User: The target is an FAD-binding FR-type domain-containing protein from Flexivirga, possibly a single domain of it.

Target sequence: MTADAQTTLSVTVEPQGLLSRLGAQPVVRVDSREHPARWGEPVTLAVQPGDHRAKAFYRYRGSKREIAPAGRTIAVGAGEHVRLVARVDGDDGAPTLRRV

Starting antibody Fv, with heavy (HC) and light (LC) chains each numbered sequentially: VH: QVQLQQSDAELVKPGASVKISCKASGYTEDLGFMHWVKQKPEQGLEWIGYIDADFGVIKYNEKFKGKATLTADKSSSTAYMQLNSLTSEDSAVYFCKMQEPYYWGQGTTLTVSS VL: DIVMTQSQKFMSTSLGNRVSVTCKASQNVYKAVAWFQQKPGQSPKTLIYSASTRQSGVPDRFTGSGSGTDFTLTINNVQSEDLAEYFCQQGANGKYTFGGGTKLEIK

Modelled complex:
Amino acid sequence: MTADAQTTLSVTVEPQGLLSRLGAQPVVRVDSREHPARWGEPVTLAVQPGDHRAKAFYRYRGSKREIAPAGRTIAVGAGEHVRLVARVDGDDGAPTLRRV
Amino acid sequence: QVQLQQSDAELVKPGASVKISCKASGYTEDLGFMHWVKQKPEQGLEWIGYIDADFGVIKYNEKFKGKATLTADKSSSTAYMQLNSLTSEDSAVYFCKMQEPYYWGQGTTLTVSS
Amino acid sequence: DIVMTQSQKFMSTSLGNRVSVTCKASQNVYKAVAWFQQKPGQSPKTLIYSASTRQSGVPDRFTGSGSGTDFTLTINNVQSEDLAEYFCQQGANGKYTFGGGTKLEIK
């Protein structure tokens, strides 16, 4: 049985112990779908090759506000495993989402 | 539930420019990839390009570089396409289309006539 | 550029029948294919994305299948409102191309 090579996009929100203790929940959005995340654990998604939108942020329980959002477009080639890392306090304190 | 409302039909002279608008309503998050598509009778559909206003990315079909300019205003949830140096070959129906959610505008008919 | 070919420009069928619209890509596009329906005088509507995933609100009688280069939109139990033109589209290389369309006539 032949299967196509898995094309994946992975997003990890770097651990933030203080935010975790305060009940902040990291969230990963790829295209239009939100995926609940855990600090430091990758969210790995099978995607079709092509252009995608990725965004990472956090929320407090009971709020819909996106805090420290970092988003980008990302091209994912066929059979490619693209890994992104989000930092809520990245460059100059501004949130970042970088390919690694 | 999502609606993409495009500006009205345009009748213009060769050499002119036109700016077509596409306003999203009923979906107030990111605009996402907003595509523009050309349809001529009997000639099918052609992709012009997309704009992602939230992340500042624009990609054009090479055929339309220099012909089309894509812009957007996030605060009004409106995307725009300007077409320059119009000729009769530019007469067509132009659609905006969101990639996700997968909705199309109603189309804007452009007639270029001397 | 990746060319999407719909070899049948016209198809005719009767109510209640099953019809298949085909689309062939000039190279492997995996499952990065969408199908659209355009009724006369209207804008296109998305039926299927990612080759086989139905858009919300699309009846179950529309199914998509295929991967690689060969794709099929199947319409089961054809209804009178299915009179339309059907287009495939690929986006696997971040550049988007459409098939030439297939007009479905009923009766």
């Amino acid at each position: 049985m032949t299967a196509d090579a898995q094309t994946t996009l992975s997003v990890t929100v770097e651990p933030q112990g203080l935010l975790s203790r305060l009940g902040a929940q990291p969230v990963v959005r790829v295209d239009s779908r939100e995926h609940p995340a855990r600090w430091g654990e990758p969210v790995t998604l099978a995607v079709q090759p092509g252009d995608h939108r990725a965004k990472a942020f956090y929320r407090y329980r009971g709020s819909k506000r996106e805090i420290a959002p970092a988003g980008r477009t990302i091209a994912v080639g066929a059979g490619e495993h693209v890994r992104l890392v989000a930092r809520v306090d990245g460059d100059d304190g501004a949130p970042t989402l970088r390919r690694v | 539930q999502v609606q993409l409302q495009q500006s009205d039909a345009e009748l213009v002279k060769p050499g002119a420019s036109v700016k077509i608008s596409c306003k999203a309503s009923g979906y107030t998050e990111d605009l996402g990839f907003m595509h523009w598509v050309k349809q001529k009778p009997e000639q099918g559909l052609e992709w012009i390009g997309y704009i992602d206003a939230d992340f500042g990315v624009i990609k054009y079909n090479e055929k339309f570089k220099g012909k089309a300019t894509l812009t957007a205003d996030k605060s009004s949830s409106t995307a725009y396409m300007q077409l320059n140096s119009l000729t009769s070959e530019d007469s067509a129906v132009y659609f905006c289309k969101m990639q996700e959610p997968y909705y199309w505008g109603q189309g804007t008919t452009l007639t270029v006539s001397s | 550029d990746i060319v999407m070919t719909q070899s049948q420009k016209f198809m005719s069928t009767s109510l209640g029948n099953r019809v298949s619209v085909t689309c062939k890509a000039s190279q492997n596009v995996y499952k990065a294919v969408a199908w659209f329906q355009q009724k006369p005088g209207q804008s296109p509507k998305t039926l299927i994305y990612s080759a086989s995933t139905r858009q919300s609100g699309v009846p179950d009688r529309f199914t998509g299948s295929g991967s690689g280069t060969d794709f099929t939109l199947t319409i089961n139990n054809v209804q009178s409102e299915d009179l339309a033109e059907y287009f495939c589209q690929q986006g696997a290389n971040g550049k988007y191309t459409f098939g030439g369309g297939t007009k479905l006539e009923i009766k």

Model: Every structure here is computed, and every statement about binding rests on a prediction rather than a measurement.

User: The first candidate changes HC aspartate 30 to glutamate, in CDR-H1. The aspartate forms salt bridges with the target's Arg53 and Lys55. What happens?

Model: Predicted binding is improved, and this becomes the incumbent. Glu30 keeps both bridges, while LC Ala92 gains contact with target Pro49. The extra methylene may let the same negative charge reach the two basic side chains more comfortably.

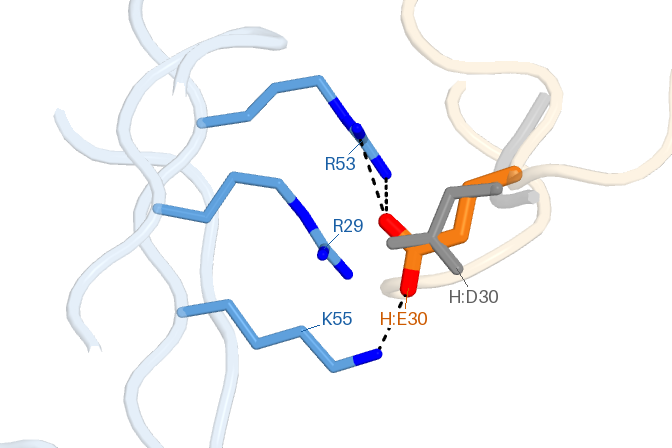
HC aspartate 30 to glutamate beside target Arg29, Arg53 and Lys55, with the old side chain gray, the new one orange and target residues blue. These views use one predicted model apiece and draw its polar contacts as dashes; only those that persist from model to model count as bonds in the text.

User: What about HC phenylalanine 55 to serine? That CDR-H2 ring lies against target Arg53, Gly71 and Arg72.

Model: The candidate underperforms badly in silico. No reliable bound arrangement emerges, so new contacts cannot be described. A small polar serine probably cannot cover the surface that the ring does.

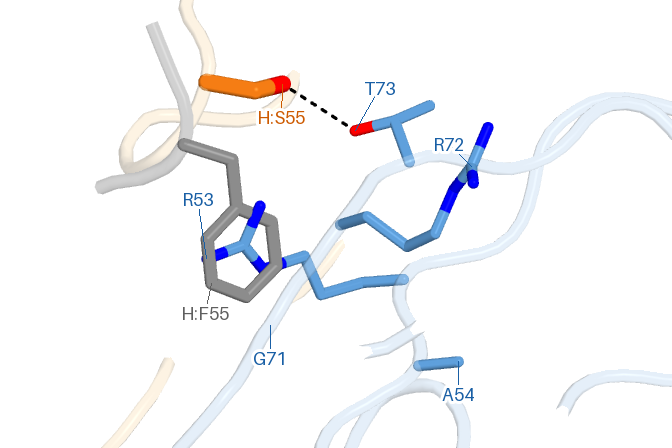
HC phenylalanine 55 to serine, with target Arg53, Gly71 and Arg72.

User: HC Asp52, also in CDR-H2, rests against target Arg53 and forms a salt bridge with it. How does aspartate 52 to asparagine fare?

Model: Predicted binding is sharply reduced, and the complex is too uncertain to interpret. Asparagine is nearly the same size but neutral, which suggests that the charge matters.

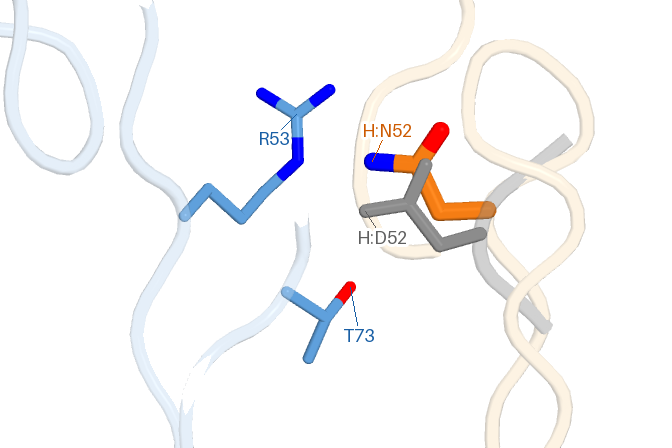
HC aspartate 52 to asparagine, laid onto the earlier design's pose, with target Arg53 and Thr73.

User: And HC aspartate 52 to tryptophan, at that same contact with target Arg53?

Model: It underperforms in silico. Trp52 spreads across target Arg53, Gly71, Arg72 and Thr73, and HC Phe55 picks up target Lys55 and Ala70. However, both HC 52 and HC Asp54 lose their bridges to Arg53, and HC Phe33 leaves target His52. The added packing apparently does not repay those losses.

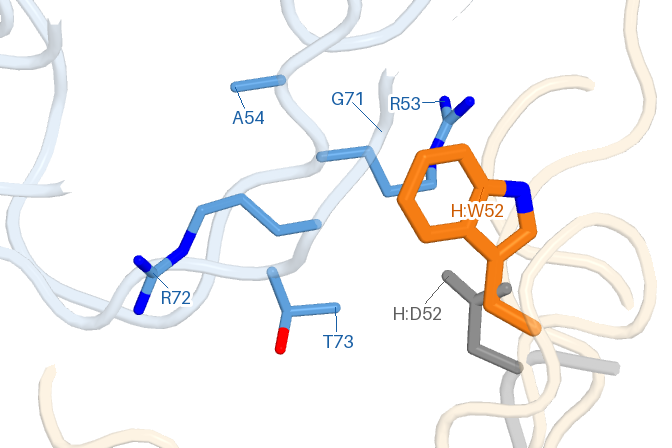
HC aspartate 52 to tryptophan, with target Arg53, Gly71, Arg72 and Thr73.

User: Suppose we combine HC glutamate 30 to glutamine with HC lysine 59 to arginine. Glu30 pairs with target Arg53 and Lys55, and Lys59, in CDR-H2, with target Asp51.

Model: Predicted binding falls steeply, with no trustworthy placement of the antibody. Glutamine gives up a negative charge, while arginine keeps a positive one in a different shape. Losing the acid is a plausible cause, but the two effects cannot be separated.

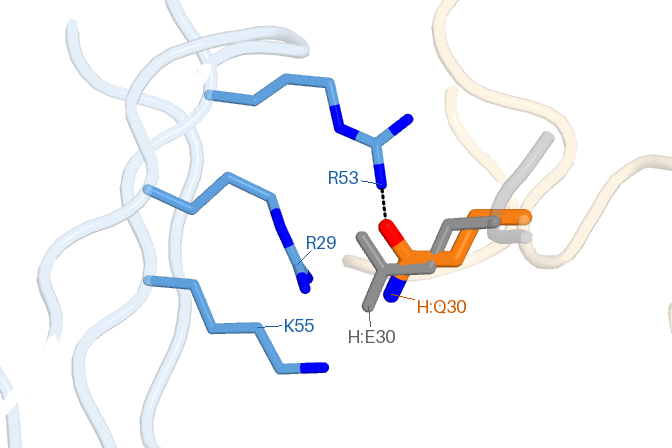
HC glutamate 30 to glutamine, with target Arg29, Arg53 and Lys55.

User: How about HC aspartate 52 to tyrosine, again replacing that partner of target Arg53?

Model: This one underperforms by a wide margin in silico and yields no dependable complex. Like asparagine and tryptophan, tyrosine lacks the charge that seems to be needed. Why tryptophan loses less is unclear.

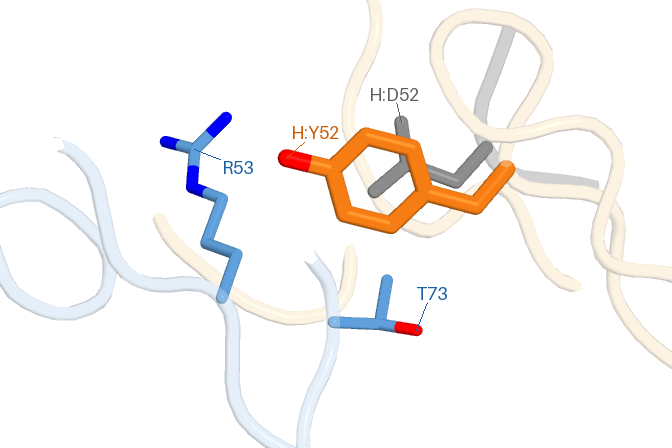
HC aspartate 52 to tyrosine, with target Arg53 and Thr73.

User: HC Phe33, in CDR-H1, sits against target Asp51, His52, Arg53 and Thr73. What does phenylalanine 33 to serine do?

Model: Predicted binding is greatly reduced. Ser33 only grazes Arg53, and LC Ala92 loses contact with target Pro49. The ring spans neighboring target strands, and serine is probably too small to fill that space.

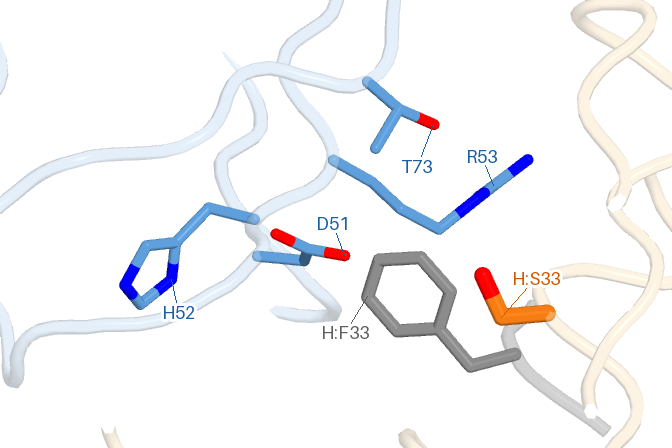
HC phenylalanine 33 to serine, with target Asp51, His52, Arg53 and Thr73.

User: What if the replacement is HC aspartate 52 to glutamine, where the acid pairs with target Arg53?

Model: The candidate heavily underperforms in silico. Gln52 touches target Arg53 and Thr73 but makes no salt bridge, and HC Asp54 loses its own bridge to Arg53. HC Glu100, in CDR-H3, shifts its packing from target Ser32 to Asp31. As with tryptophan, the neighboring bridge goes too, so Asp52 may help hold the arginine in place for both acids.

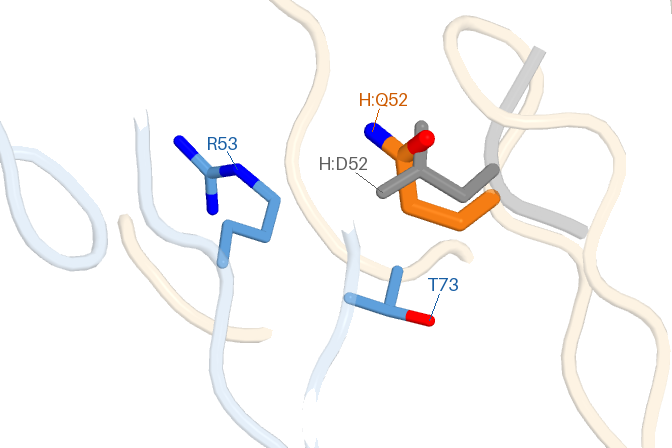
HC aspartate 52 to glutamine, with target Arg53 and Thr73.

User: Consider HC phenylalanine 33 to histidine, at the ring touching target Asp51, His52, Arg53 and Thr73.

Model: Predicted binding is reduced, though less than with serine. His33 still lies against Asp51 and Arg53, and both it and HC Asp52 form hydrogen bonds to Thr73, but its packing against target His52 and Thr73 is gone. A smaller, more polar ring seems only a partial substitute, even with the new bonds.

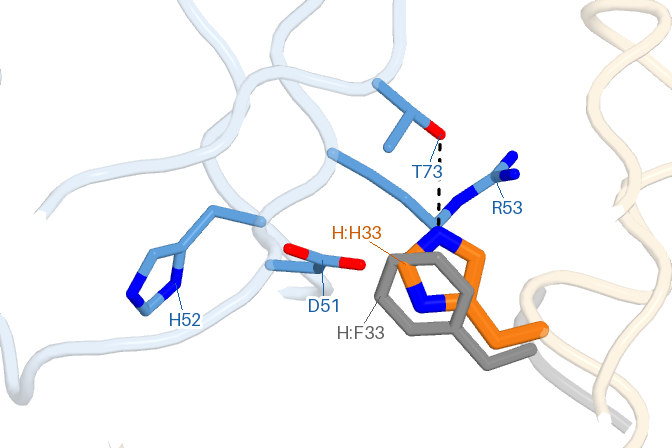
HC phenylalanine 33 to histidine, with target Asp51, His52, Arg53 and Thr73.

User: In CDR-L3, LC Ala92 touches target Pro49 and shares a backbone-to-backbone hydrogen bond with target Gly50. What comes of alanine 92 to glycine?

Model: Predicted binding is essentially unchanged, so the incumbent keeps alanine. Gly92 only brushes those two residues, which suggests that these contacts contribute little.

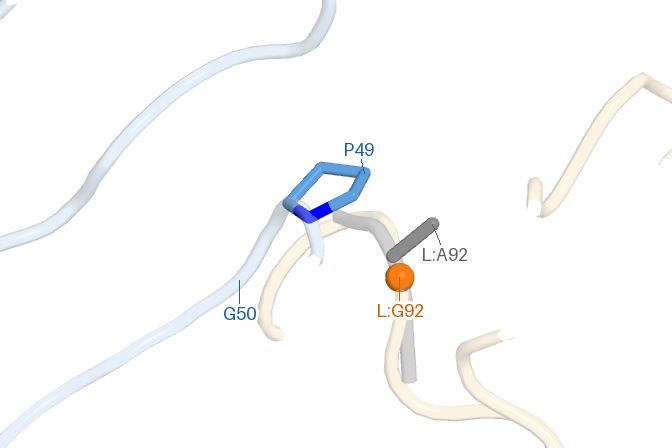
LC alanine 92 to glycine, with target Pro49 and Gly50.

User: Now take HC glutamate 29 to glycine together with LC alanine 32 to valine. Glu29, in CDR-H1, sits near the like-charged target Glu66. Ala32, in CDR-L1, makes a hydrogen bond through its backbone to target Gln48.

Model: The pair outperforms the incumbent in silico, and both replacements are carried forward. Gly29 has no persistent target contact, and Val32 packs against Gln48 in place of the hydrogen bond. HC Glu30 gains packing against target Arg53, while LC Ala92 loses target Pro49. Relief of charge repulsion, a fuller fit against Gln48, or both could explain the gain.

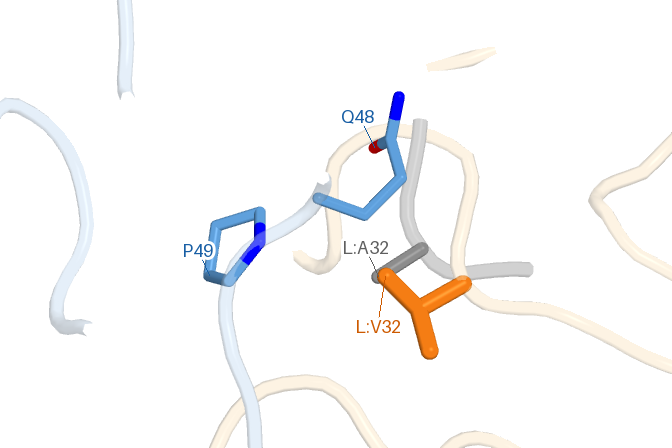
LC alanine 32 to valine, with target Gln48 and Pro49.

User: What about HC phenylalanine 55 to isoleucine, at the contact with target Arg53, Gly71 and Arg72?

Model: Predicted binding is much reduced. Ile55 touches the same three residues, so the local contacts alone do not explain it. Elsewhere, HC Glu30 stops packing against Arg53, and the backbone hydrogen bonds from LC Lys31 to target Gln48 and LC Ala92 to target Gly50 disappear. A flat ring may seat the antibody better than a branched side chain does.

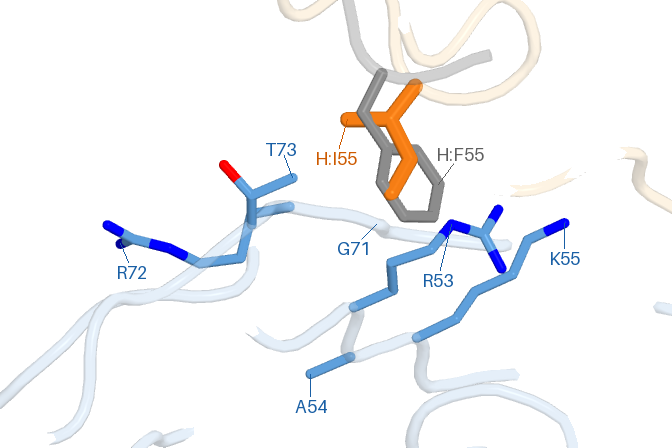
HC phenylalanine 55 to isoleucine, with target Arg53, Gly71 and Arg72.

User: Another candidate combines HC glutamate 30 to isoleucine and HC phenylalanine 33 to glutamine. Glu30 now bridges target Arg29, Arg53 and Lys55 and packs against Arg53. Phe33 covers target Asp51, His52, Arg53 and Thr73.

Model: It underperforms severely in silico, and no convincing bound structure appears. An acid and a ring leave the Arg53 region together. Earlier candidates make either loss a plausible cause, but neither replacement is isolated.

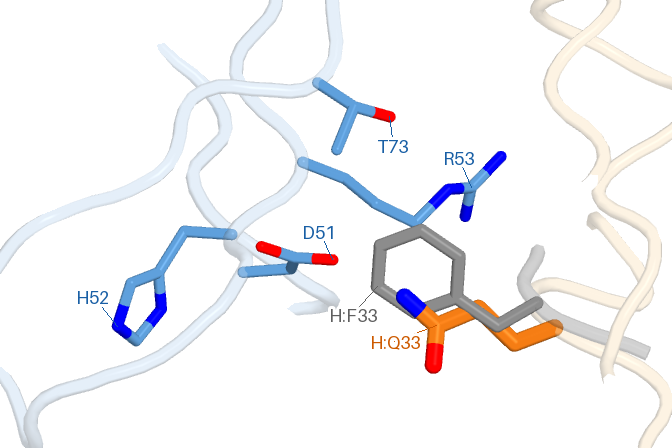
HC phenylalanine 33 to glutamine, with target Asp51, His52, Arg53 and Thr73.

User: How do HC glycine 32 to serine and HC phenylalanine 55 to tyrosine fare together? Gly32, in CDR-H1, just skims target Arg53, while Phe55 lies against target Arg53, Gly71 and Arg72.

Model: Predicted binding drops a long way. Both new residues keep their predecessors' contacts, and HC Asp52 gains a hydrogen bond to target Thr73. However, HC Glu30 loses its bridge to target Arg29 and its packing against Arg53, and LC Ala92 loses its bond to target Gly50. Serine might restrict the loop, or tyrosine's hydroxyl might shift the fit; the contacts do not settle which.

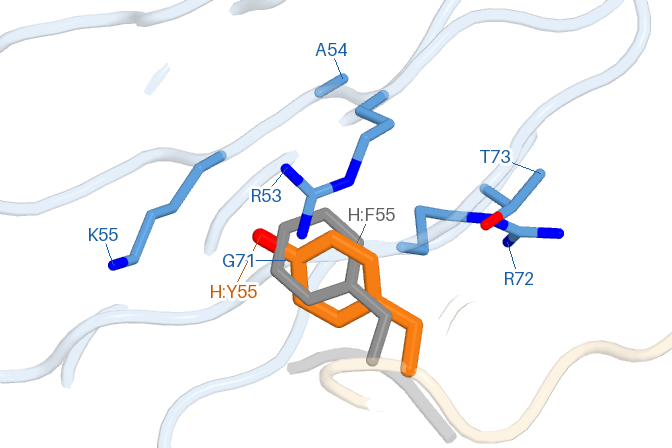
HC phenylalanine 55 to tyrosine, with target Arg53, Gly71 and Arg72.

User: LC Lys31, in CDR-L1, makes a hydrogen bond through its backbone to target Gln48. What happens with lysine 31 to asparagine?

Model: The candidate outperforms in silico and becomes the incumbent. Asn31 keeps the backbone bond, adds a side-chain hydrogen bond and packs against Gln48. LC Ser50, in CDR-L2, also gains a bond to Gln48, although LC Ala92 loses its bond to target Gly50. A short amide can both donate and accept hydrogen bonds, which probably suits the glutamine better than a long lysine does.

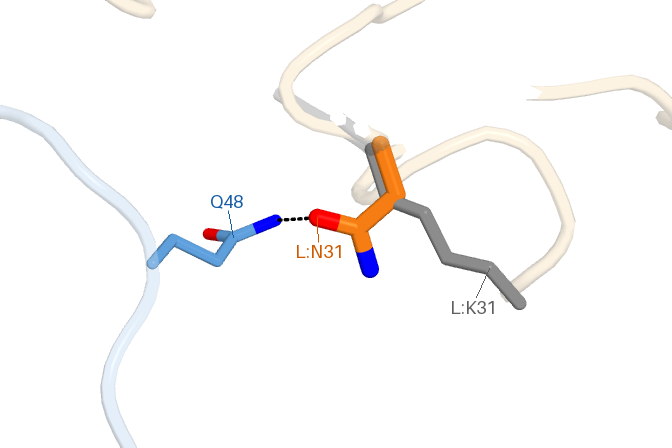
LC lysine 31 to asparagine, with target Gln48.

User: Which design is best overall, and what does this target want from a binder?

Model: The best is that incumbent, carrying HC Gly29 and Glu30 with LC Asn31 and Val32. It far outperforms the starting design in silico, and its interface is modelled with confidence.

Final sequence: VH: QVQLQQSDAELVKPGASVKISCKASGYTGELGFMHWVKQKPEQGLEWIGYIDADFGVIKYNEKFKGKATLTADKSSSTAYMQLNSLTSEDSAVYFCKMQEPYYWGQGTTLTVSS VL: DIVMTQSQKFMSTSLGNRVSVTCKASQNVYNVVAWFQQKPGQSPKTLIYSASTRQSGVPDRFTGSGSGTDFTLTINNVQSEDLAEYFCQQGANGKYTFGGGTKLEIK

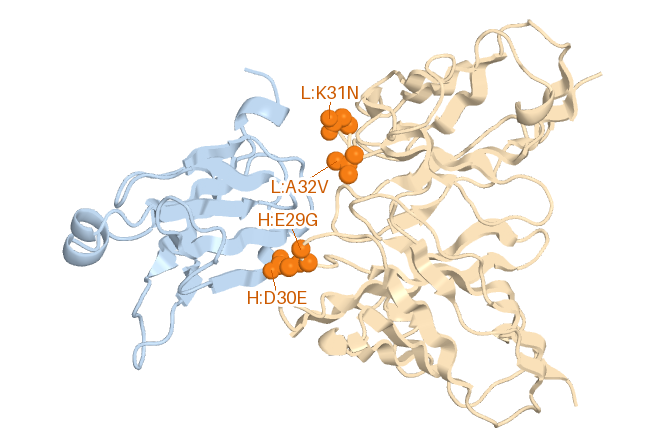
The final complex, with the target pale blue, the binder pale orange and side chains that differ from the start as orange spheres.

The predictions favor acids and rings gathered around target Arg53. Glutamate at HC 30 reaches target Arg29, Arg53 and Lys55, while aspartates at HC 52 and 54 also pair with Arg53. Phenylalanines at HC 33 and 55 cover the strands bearing target Asp51 to Arg53 and Gly71 to Thr73.

At the target loop containing Gln48, they favor asparagine at LC 31, supported by LC Ser50. Valine at LC 32 and glycine at HC 29 are favored as a pair, and LC 92 tolerates alanine or glycine. Other modelled contacts are not tested individually: HC Tyr50 and Lys59 with target Asp51, HC Val57 with target Thr73, HC Glu100 with target Ser32, and LC Tyr30 with target Pro49 and Ala78.

The predictions argue against neutralizing HC 52, trading either phenylalanine for a smaller or non-aromatic side chain, and, less certainly, removing the acid at HC 30. Extra packing or hydrogen bonds do not make up for lost charge pairs or ring contacts around target Arg53 in these candidates.